Designing an antibody Fv against ribosomal protein bS18

The starting design is an antibody Fv whose heavy chain (HC) and light chain (LC) sit across helices and loops of small ribosomal subunit protein bS18 from Candidatus Bipolaricaulota.

Target sequence: MGRRRSNRCAACEGEIDLDYKQYNKLKQFTNRSGKILPRRATKLCEKHQRKAAEAIKSARYLGLLPYGDEHGSPWK

Starting design: VH: QVQLVQSGAEVKKPGSSVKVSCKASGGSISGYYIHWVRQAPGQGLEWMGIIIPIRGYTYYNQRFKGRVTITADESTSTAYMELSSLRSEDTAVYYCARIPLGKLFGNFFDVWGQGTLVTVSS VL: DIVMTQTPLSLSVTPGQPASISCRSSQSLYIAGGKYSLHWYLQKPGQSPQLLIYEASNRFSGVPDRFSGSGSGTDFTLKISRVEAEDVGVYYCMQNIQWLITFGQGTKLEIK

A model of the two together, with the target as the first chain:
């Protein structure tokens, strides 16, 4: 089997909306430090990978997600 | 320990506005989302909206159709919720509550205000 | 909107007996790393809500170990192993997987 149907992009199938208001769902596309995961890990197509990155960056600007700096963000 | 202290109960006439304050004591609002939630007598909890004080960004539940305005004054560590064009069905206890910013996990309301009863009657 | 459905809507429990409350969401609440954006609050009579369980299964600081949470995906349960008089109030599940936060209808717990 040369086809990669098991690697179909969830956003193409409408399973997730790549929007900063969905910031908790966007966490699946980051690692534990908040860095954006590469495409092989997100399993998103190129278009939706870019949309996810844009949404995550917007969420970071608003303080909804960390910038991938585990130790630089005071919480309390 | 941080507390969210809200302004006192208010009695309002239909068509008027109310502005409820929520002051953080023992801390700051800069590191938090400030949310507003209301509860009509004998009813459940209804989310109204959010402010992110550090950015001044707001987002509102569309059910209020522009009647809600949420603001914050970081210098006084106080958030405000104003509800305009009051109706009798707006009679409720109004709560502020906070969620910490910038965490991957631990995003829950950790502190609630004591609540402010707003009664709308002619 | 994500609909949160609690069952039962009221419970009457003899002190010392267990209680169980179900919460079902209209969408998955999975975040990442085995964590869910589902939280349980208790509102005691005349008080503001207080956090009991966060991220489906974690007891908040100071919450007695007779409270436990479980579940995954869309189905979640709060259990009280032995109900005490101080547990009276209304229990809410809450999701914040997205900005538009929604609560379950509430489950009123009373003592028989």
């Amino acid at each position: 089997m040369g086809r990669r149907r098991s690697n179909r992009c969830a956003a193409c199938e409408g399973e997730i909306d790549l929007d900063y208001k969905q910031y908790n769902k966007l966490k699946q596309f980051t690692n534990r430090s908040g860095k954006i995961l590469p495409r092989r890990a997100t399993k998103l197509c190129e278009k939706h990978q870019r949309k996810a990155a844009e949404a995550i960056k917007s969420a970071r600007y608003l303080g909804l997600l960390p910038y991938g700096d585990e130790h630089g963000s005071p919480w309390k | 320990q941080v507390q969210l202290v809200q302004s006192g109960a208010e009695v309002k006439k239909p068509g008027s506005s109310v502005k409820v304050s929520c002051k953080a004591s023992g801390g700051s609002i800069s590191g938090y989302y400030i949310h507003w939630v209301r509860q009509a007598p004998g009813q459940g909890l209804e989310w109204m909206g959010i402010i992110i004080p550090i950015r001044g960004y707001t987002y509102y539940n569309q059910r209020f159709k522009g009647r809600v305005t949420i603001t914050a004054d970081e210098s006084t560590s106080t958030a405000y919720m104003e509800l305009s064009s009051l109706r009798s069905e707006d009679t409720a206890v109004y709560y502020c509550a906070r969620i910490p910013l910038g965490k991957l996990f631990g995003n829950f309301f950790d502190v609630w205000g004591q609540g402010t009863l707003v009664t709308v009657s002619s | 909107d994500i609909v949160m459905t609690q069952t039962p809507l009221s419970l009457s429990v003899t002190p010392g007996q267990p209680a169980s409350i179900s919460c079902r969401s209209s969408q998955s609440l999975y975040i990442a790393g085995g964590k869910y954006s589902l939280h349980w609050y208790l509102q005691k009579p005349g008080q503001s809500p207080q956090l009991l369980i966060y991220e489906a299964s974690n007891r908040f600081s100071g919450v007695p170990d007779r409270f436990s949470g479980s579940g995954s995906g869309t189905d979640f349960t709060l259990k009280i192993s032995r109900v005490e008089a101080e547990d009276v109030g209304v229990y809410y599940c809450m999701q914040n997987i997205q900005w538009l936060i929604t609560f379950g209808q509430g489950t009123k717990l009373e003592i028989k």

All structures and outcomes here are computed predictions, and real binding may differ. Numbering is sequential along each chain. Binder residues carry HC or LC, and residues without a prefix belong to the target.

HC Tyr33, HC Ile52, HC Arg55 and HC Tyr57 gather around the target stretch from Tyr61 to Leu64, while the third HC binding loop reaches Gly63, Pro66, Lys27 and Arg32. The light chain lies along Tyr20 to Lys27.

1. Problem: LC Ile31 rests against Asn24 and Lys27. What does the swap LC I31L do? Solution: Predicted binding is reduced, and the parent sequence stays. The variant cannot be placed reliably on the target, so contacts offer no explanation, although the site may prefer isoleucine's particular shape.

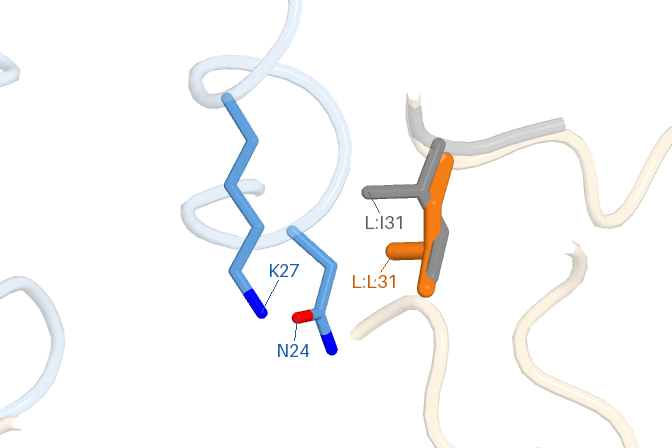
LC I31L beside Asn24 and Lys27, with the old side chain gray, the new one orange and target residues blue. The close-ups each come from a single predicted structure, whose polar contacts are dashed; the description keeps to bonds found in a majority of the models.

2. Problem: LC Ile97 lies against Asn24 and Lys25. How does LC I97L fare? Solution: Predicted binding is essentially unchanged, so the swap is not kept. Leucine meets the same residues, suggesting that either branching pattern fits here.

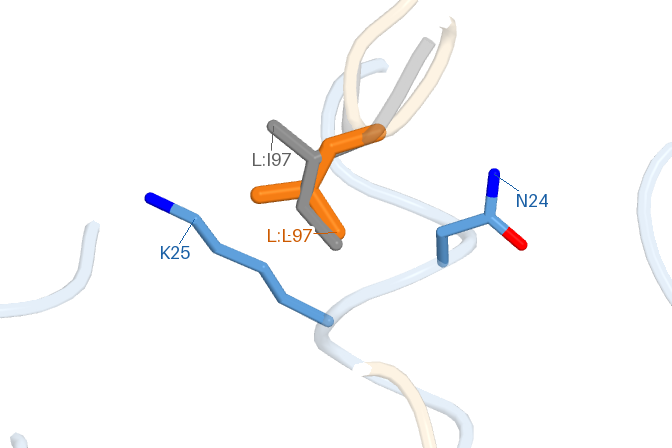
LC I97L with target Asn24 and Lys25.

3. Problem: HC Pro100 has no consistent target contact, while HC Leu104 touches Lys27, Arg32, Gly34 and Pro66 and hydrogen-bonds to Lys27 through its backbone. What follows from HC P100E with HC L104F? Solution: The pair is expected to help, and both swaps enter the parent sequence. HC Glu100 also lacks a steady partner. HC Phe104 keeps the hydrogen bond and exchanges Gly34 for Asn31, while HC Phe105 now meets Arg32 and HC Tyr33 meets Gly63. A broad ring may suit the long carbon stems of lysine and arginine, but this round cannot separate the swaps.

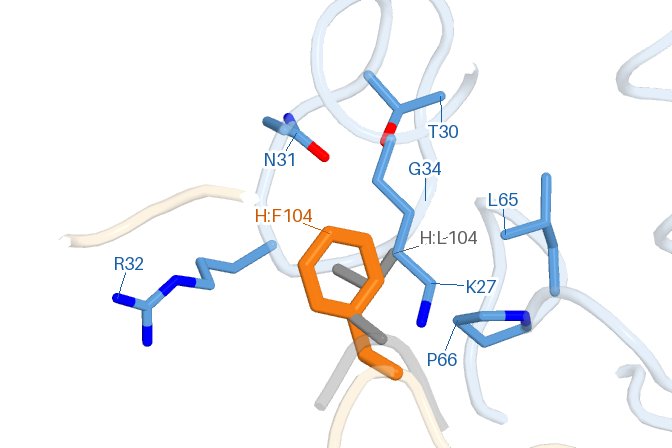
HC L104F among target Lys27, Asn31, Arg32, Gly34 and Pro66.

4. Problem: LC Gly33 only grazes Arg32. Does LC G33N make a difference? Solution: The swap is predicted to be neutral and is set aside. Asparagine remains at the fringe of Arg32, probably too peripheral for its amide to matter. Elsewhere, HC Arg55 picks up Trp75.

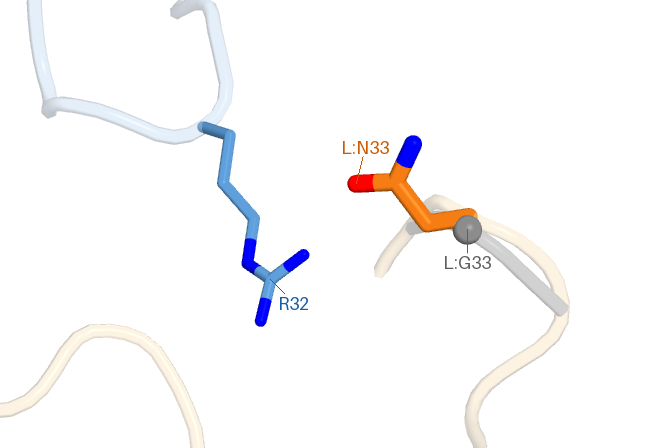
LC G33N near target Arg32.

5. Problem: HC Phe104 sits among Lys27, Asn31, Arg32 and Pro66. What happens when HC F104E brings a negative charge here? Solution: Predicted binding is greatly reduced, so phenylalanine stays. No dependable bound arrangement emerges. Despite its positive charges, this patch seems to need nonpolar cover that glutamate cannot supply.

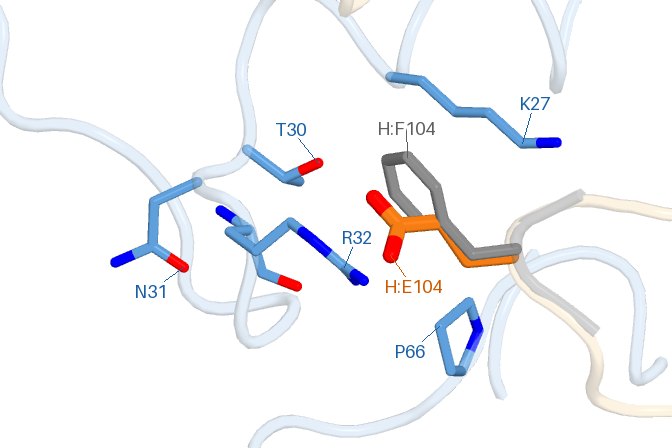
HC F104E with target Lys27, Asn31, Arg32 and Pro66.

6. Problem: HC Gly102 shares a backbone hydrogen bond with Gly63. What comes of adding a methyl group through HC G102A? Solution: Predicted binding stays about level, and glycine is retained. Alanine preserves the bond and touches Trp75, so there appears to be room for a side chain.

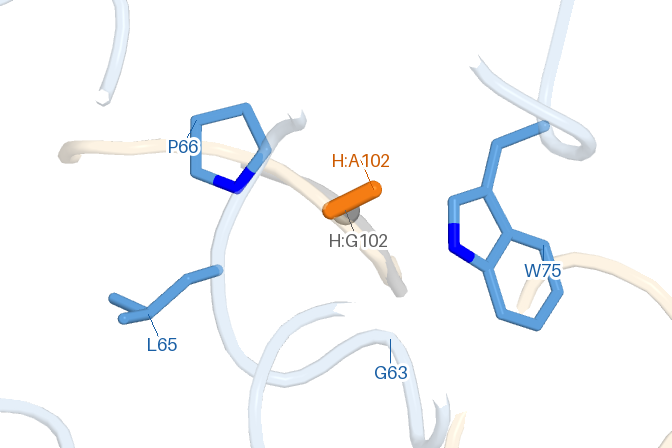
HC G102A near target Gly63, Pro66 and Trp75.

7. Problem: HC Tyr57 touches Tyr20 and Leu62 and hydrogen-bonds to Tyr20. What if HC Y57F removes its hydroxyl? Solution: Little change is predicted, and the parent sequence stands. Phenylalanine keeps only Leu62. HC Arg55 leaves Leu62, and hydrogen bonds from HC Asn107 to Lys27 and LC Ser37 to Asn24 disappear, while the LC Asn96 backbone gains one to Tyr23. The hydroxyl seems dispensable.

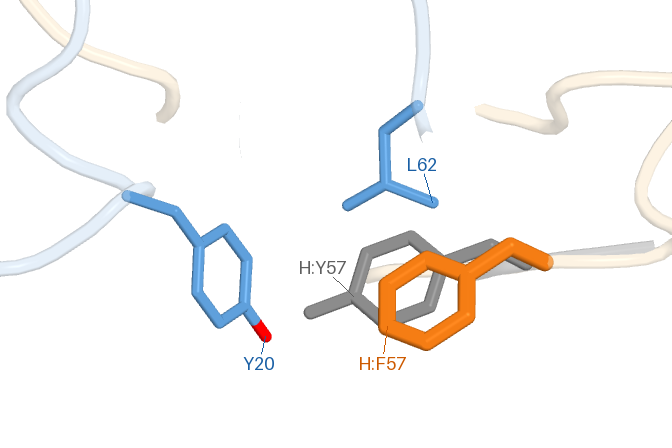
HC Y57F with target Tyr20 and Leu62.

8. Problem: LC Ile31 contacts Asn24 and Lys27, and LC Ser37 hydrogen-bonds to Asn24. How do LC I31T and LC S37Y fare together? Solution: They are expected to hurt badly, and neither is kept. LC Thr31 gives up the packing for a hydrogen bond to the Asn24 backbone, while LC Tyr37 leans on Asn24 and bonds to Lys27. LC Ala32 gains Gln28, and HC Arg55 gains Trp75. Losing isoleucine's fit may be costly, as round 1 suggests, though the bulky tyrosine could also contribute.

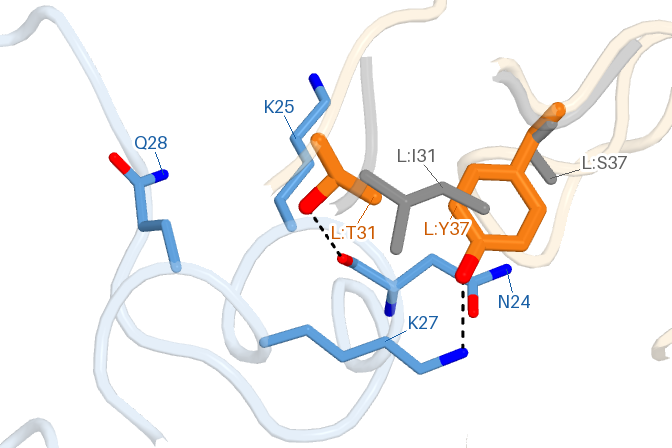
LC I31T and LC S37Y with target Asn24, Lys25, Lys27 and Gln28.

9. Problem: HC Phe104 spans Lys27, Asn31, Arg32 and Pro66. What is the effect of HC F104V? Solution: Predicted binding is reduced, and the swap is dropped. Valine retains Lys27, Pro66 and the backbone hydrogen bond but misses Asn31 and Arg32, and HC Phe105 also loses Arg32. This position probably needs reach as well as nonpolar character.

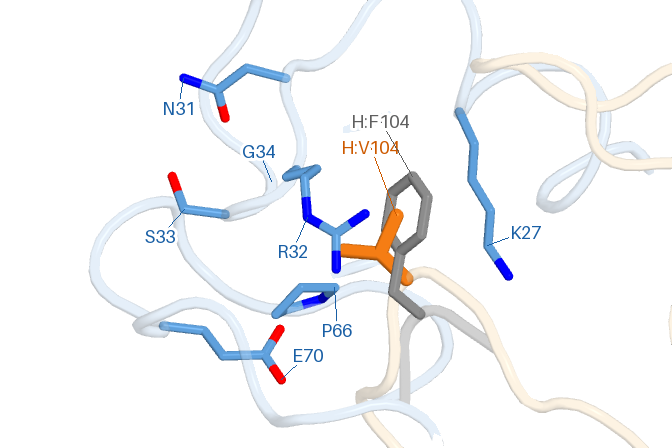
HC F104V among target Lys27, Asn31, Arg32 and Pro66.

10. Problem: HC Tyr33 lies against Gly63 and Leu64 and hydrogen-bonds to the Gly63 backbone. What does HC Y33S do? Solution: Predicted binding is improved, and serine joins the parent sequence. It makes no lasting target contact. LC Asn96 gains a hydrogen bond to Tyr23, while LC Ser37 loses its bond to Asn24. These contacts do not explain the gain, though a smaller residue might let neighboring loops settle.

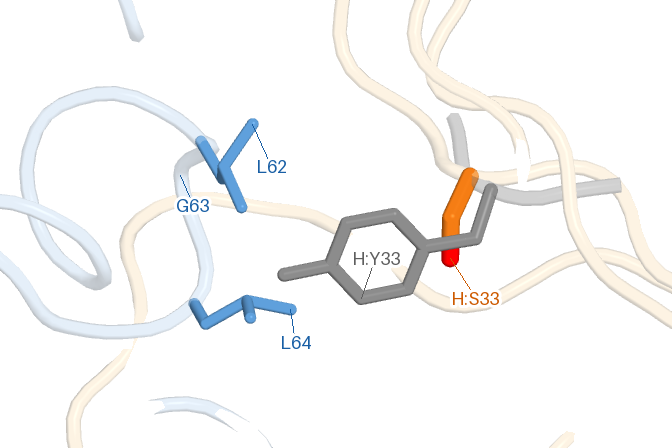
HC Y33S near target Leu62, Gly63 and Leu64.

11. Problem: LC Trp99 touches Tyr20, Lys21, Tyr23 and Leu64, and its backbone bonds to that of Lys21. How does LC W99I compare? Solution: This swap is expected to help and is carried forward. Isoleucine keeps all those contacts. LC Ser37 regains its bond to Asn24, and LC Asn96 now bonds to Tyr23 through its backbone. A compact nonpolar residue may fill this site with less crowding.

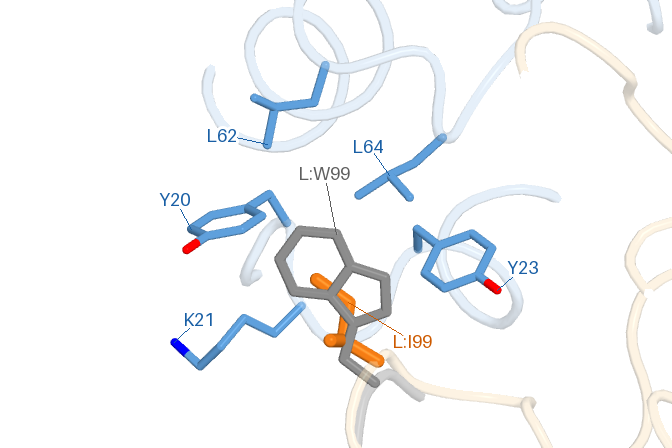
LC W99I among target Tyr20, Lys21, Tyr23 and Leu64.

12. Problem: LC Ser28 just brushes Lys25. What does a positive charge from LC S28R bring? Solution: Predicted binding is about the same, so serine stays. Arginine hardly meets Lys25 either, which probably limits any repulsion.

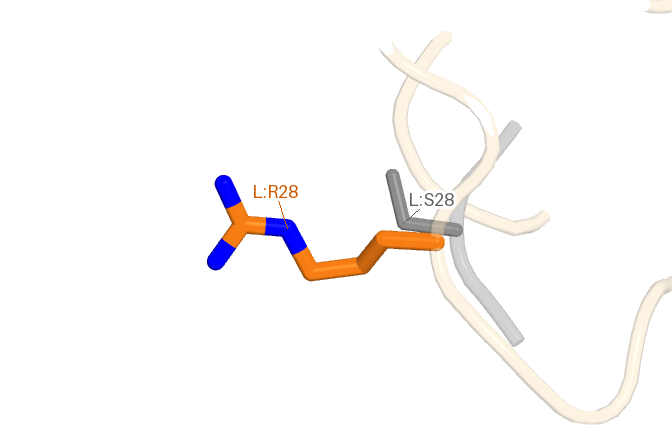
LC S28R, with no target residue near enough to draw.

13. Problem: HC Arg55 touches Tyr61, Leu62 and Trp75 and bonds to the Tyr61 backbone, while the LC Asn96 backbone bonds to Tyr23 and Asn24. What results from HC R55Y with LC N96R? Solution: Predicted binding is sharply reduced, and both are discarded. HC Tyr55 keeps everything except Trp75. LC Arg96 still bonds to Asn24, but now packs against Tyr23 and bonds to it by its side chain. HC Asn107 switches from Lys27 to Tyr23, and LC Ser37 and LC Ile97 lose their bonds to Asn24. The long new arginine may disturb this network, although neither swap is tested alone.

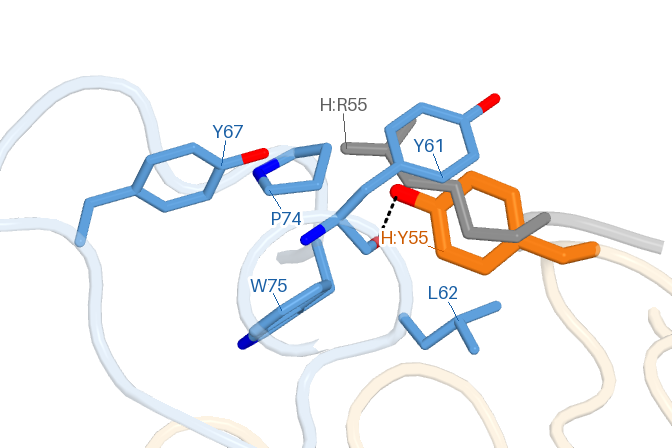
HC R55Y with target Tyr61, Leu62 and Trp75.

14. Problem: HC Gly102 meets Gly63 backbone to backbone. What happens with the branched side chain of HC G102I? Solution: It is expected neither to help nor to hurt, and is not adopted. Isoleucine keeps the hydrogen bond and touches Gly63, Pro66 and Trp75. HC Phe104 picks up Asn31, while LC Asn96 loses its bond to Tyr23. As with alanine, the backbone seems to matter more than added packing.

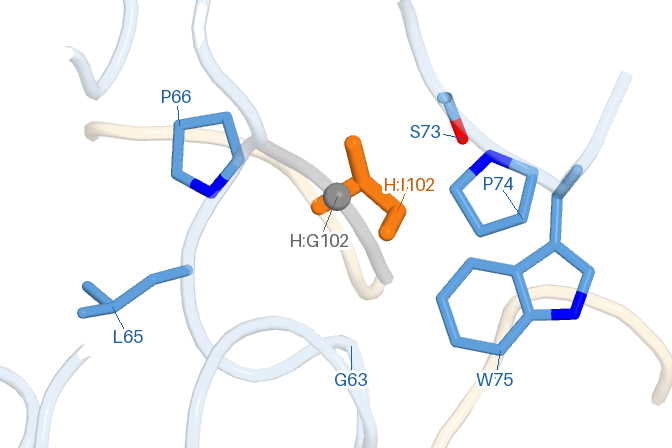
HC G102I near target Gly63, Pro66 and Trp75.

15. Problem: LC Ser28 sits at the edge of Lys25. What does a negative charge from LC S28E bring? Solution: Predicted binding is effectively unchanged, and the parent sequence remains. Glutamate only skims Lys25, so this position is probably too distant for either charge to count.

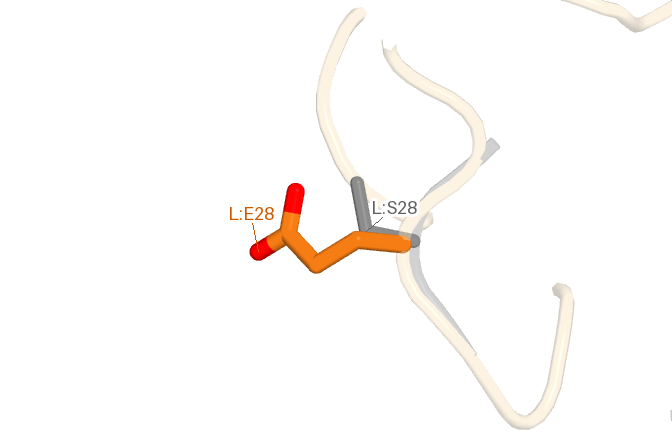
LC S28E, with no target residue within drawing range.

16. Problem: HC Ile54 rests on Trp75. How does HC I54F fare? Solution: The predicted effect is negligible, so isoleucine stays. The ring keeps Trp75 and adds Leu62 and Pro74, while LC Asn96 loses its bond to Tyr23. The wider contact may be too superficial to add much.

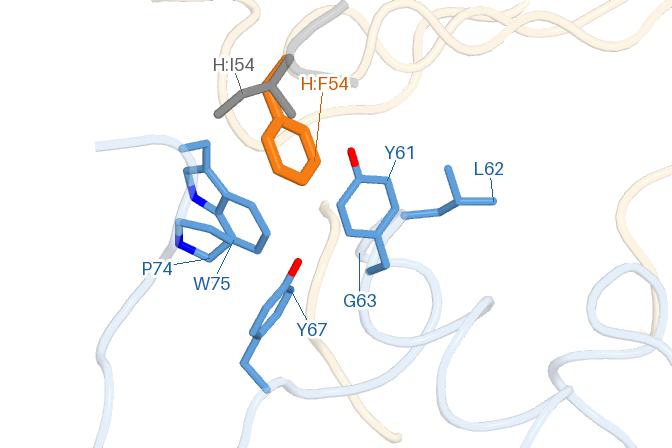
HC I54F with target Leu62, Pro74 and Trp75.

17. Problem: HC Tyr59 lies along Lys21. What follows from HC Y59W? Solution: Predicted binding holds roughly steady, and tyrosine is kept. Tryptophan still meets Lys21, suggesting that either ring serves. LC Ile99 loses Tyr20, Tyr23 and Leu64, and the contacts do not show why this costs so little.

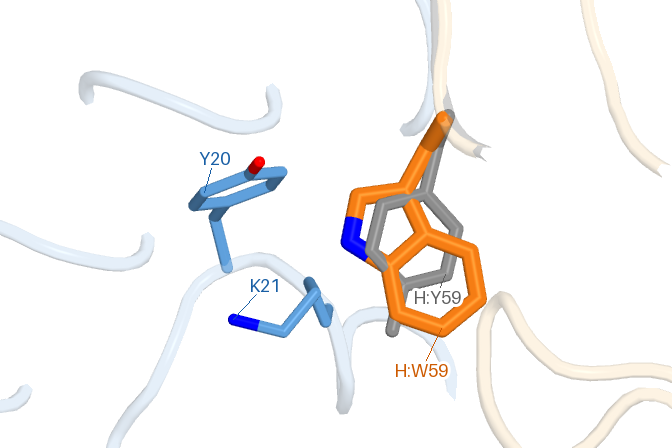
HC Y59W beside target Tyr20 and Lys21.

18. Problem: HC Tyr57 touches Tyr20 and Leu62 and bonds to Tyr20, while HC Leu101 touches Gly63 and Trp75. What do HC Y57D and HC L101F do together? Solution: They are expected to hurt considerably and are left out. HC Asp57 retains only Leu62, whereas HC Phe101 keeps leucine's partners. LC Ile99 loses Tyr20, HC Arg55 loses Leu62 and LC Asn96 loses its bond to Tyr23, though HC Phe104 gains Asn31. Since phenylalanine is tolerated at HC position 57, replacing the ring with a charge is a plausible cause, but HC L101F may share the blame.

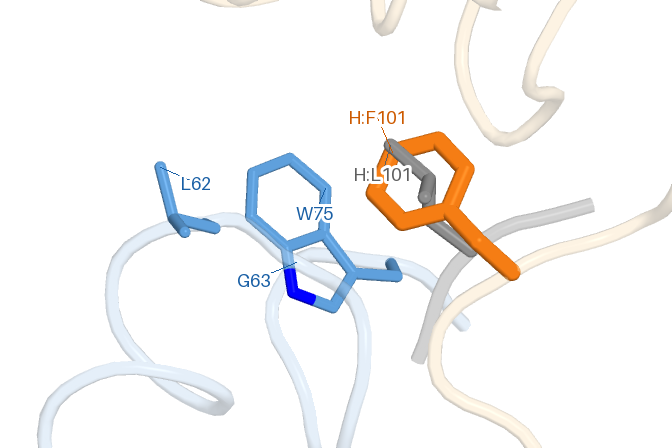
HC L101F with target Leu62, Gly63 and Trp75.

The best design overall carries HC Y33S, HC P100E, HC L104F and LC W99I. Its predicted binding is greatly improved over the start, and its interface is modelled with confidence.

Final design: VH: QVQLVQSGAEVKKPGSSVKVSCKASGGSISGYSIHWVRQAPGQGLEWMGIIIPIRGYTYYNQRFKGRVTITADESTSTAYMELSSLRSEDTAVYYCARIELGKFFGNFFDVWGQGTLVTVSS VL: DIVMTQTPLSLSVTPGQPASISCRSSQSLYIAGGKYSLHWYLQKPGQSPQLLIYEASNRFSGVPDRFSGSGSGTDFTLKISRVEAEDVGVYYCMQNIQILITFGQGTKLEIK

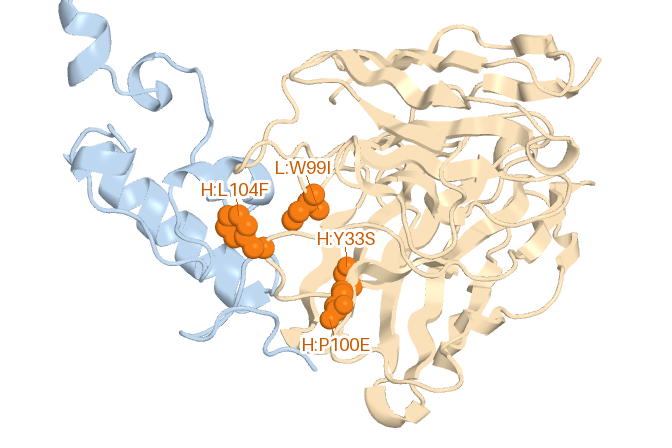
The whole final complex, with the target pale blue, the binder pale orange and side chains that differ from the start as orange spheres.

For this target, the predictions favor nonpolar side chains sized to each patch. HC position 104 does best with phenylalanine across Lys27, Arg32 and Pro66, although its advantage over leucine is seen only alongside HC P100E. Isoleucine is favored at LC position 31, against Asn24 and Lys27, and at LC position 99, against Tyr20, Lys21, Tyr23 and Leu64. HC position 33 does better with serine than tyrosine, and aromatic rings suit HC positions 57 and 59.

Hydrogen bonds surround this packing in the favored design. HC Gly102, LC Ile97 and LC Ile99 pair with the target backbone, as does the side chain of HC Arg55, while LC Ser37, LC Asn96 and HC Asn107 engage the helix bearing Tyr23, Asn24 and Lys27.

The predictions argue against glutamate or valine at HC position 104 and leucine at LC position 31. They also disfavor LC I31T with LC S37Y, HC R55Y with LC N96R, and HC Y57D with HC L101F. Charge at LC position 28 and extra bulk at HC positions 54 and 102 bring no expected gain, so fit at the central patches appears to matter more than a wider footprint.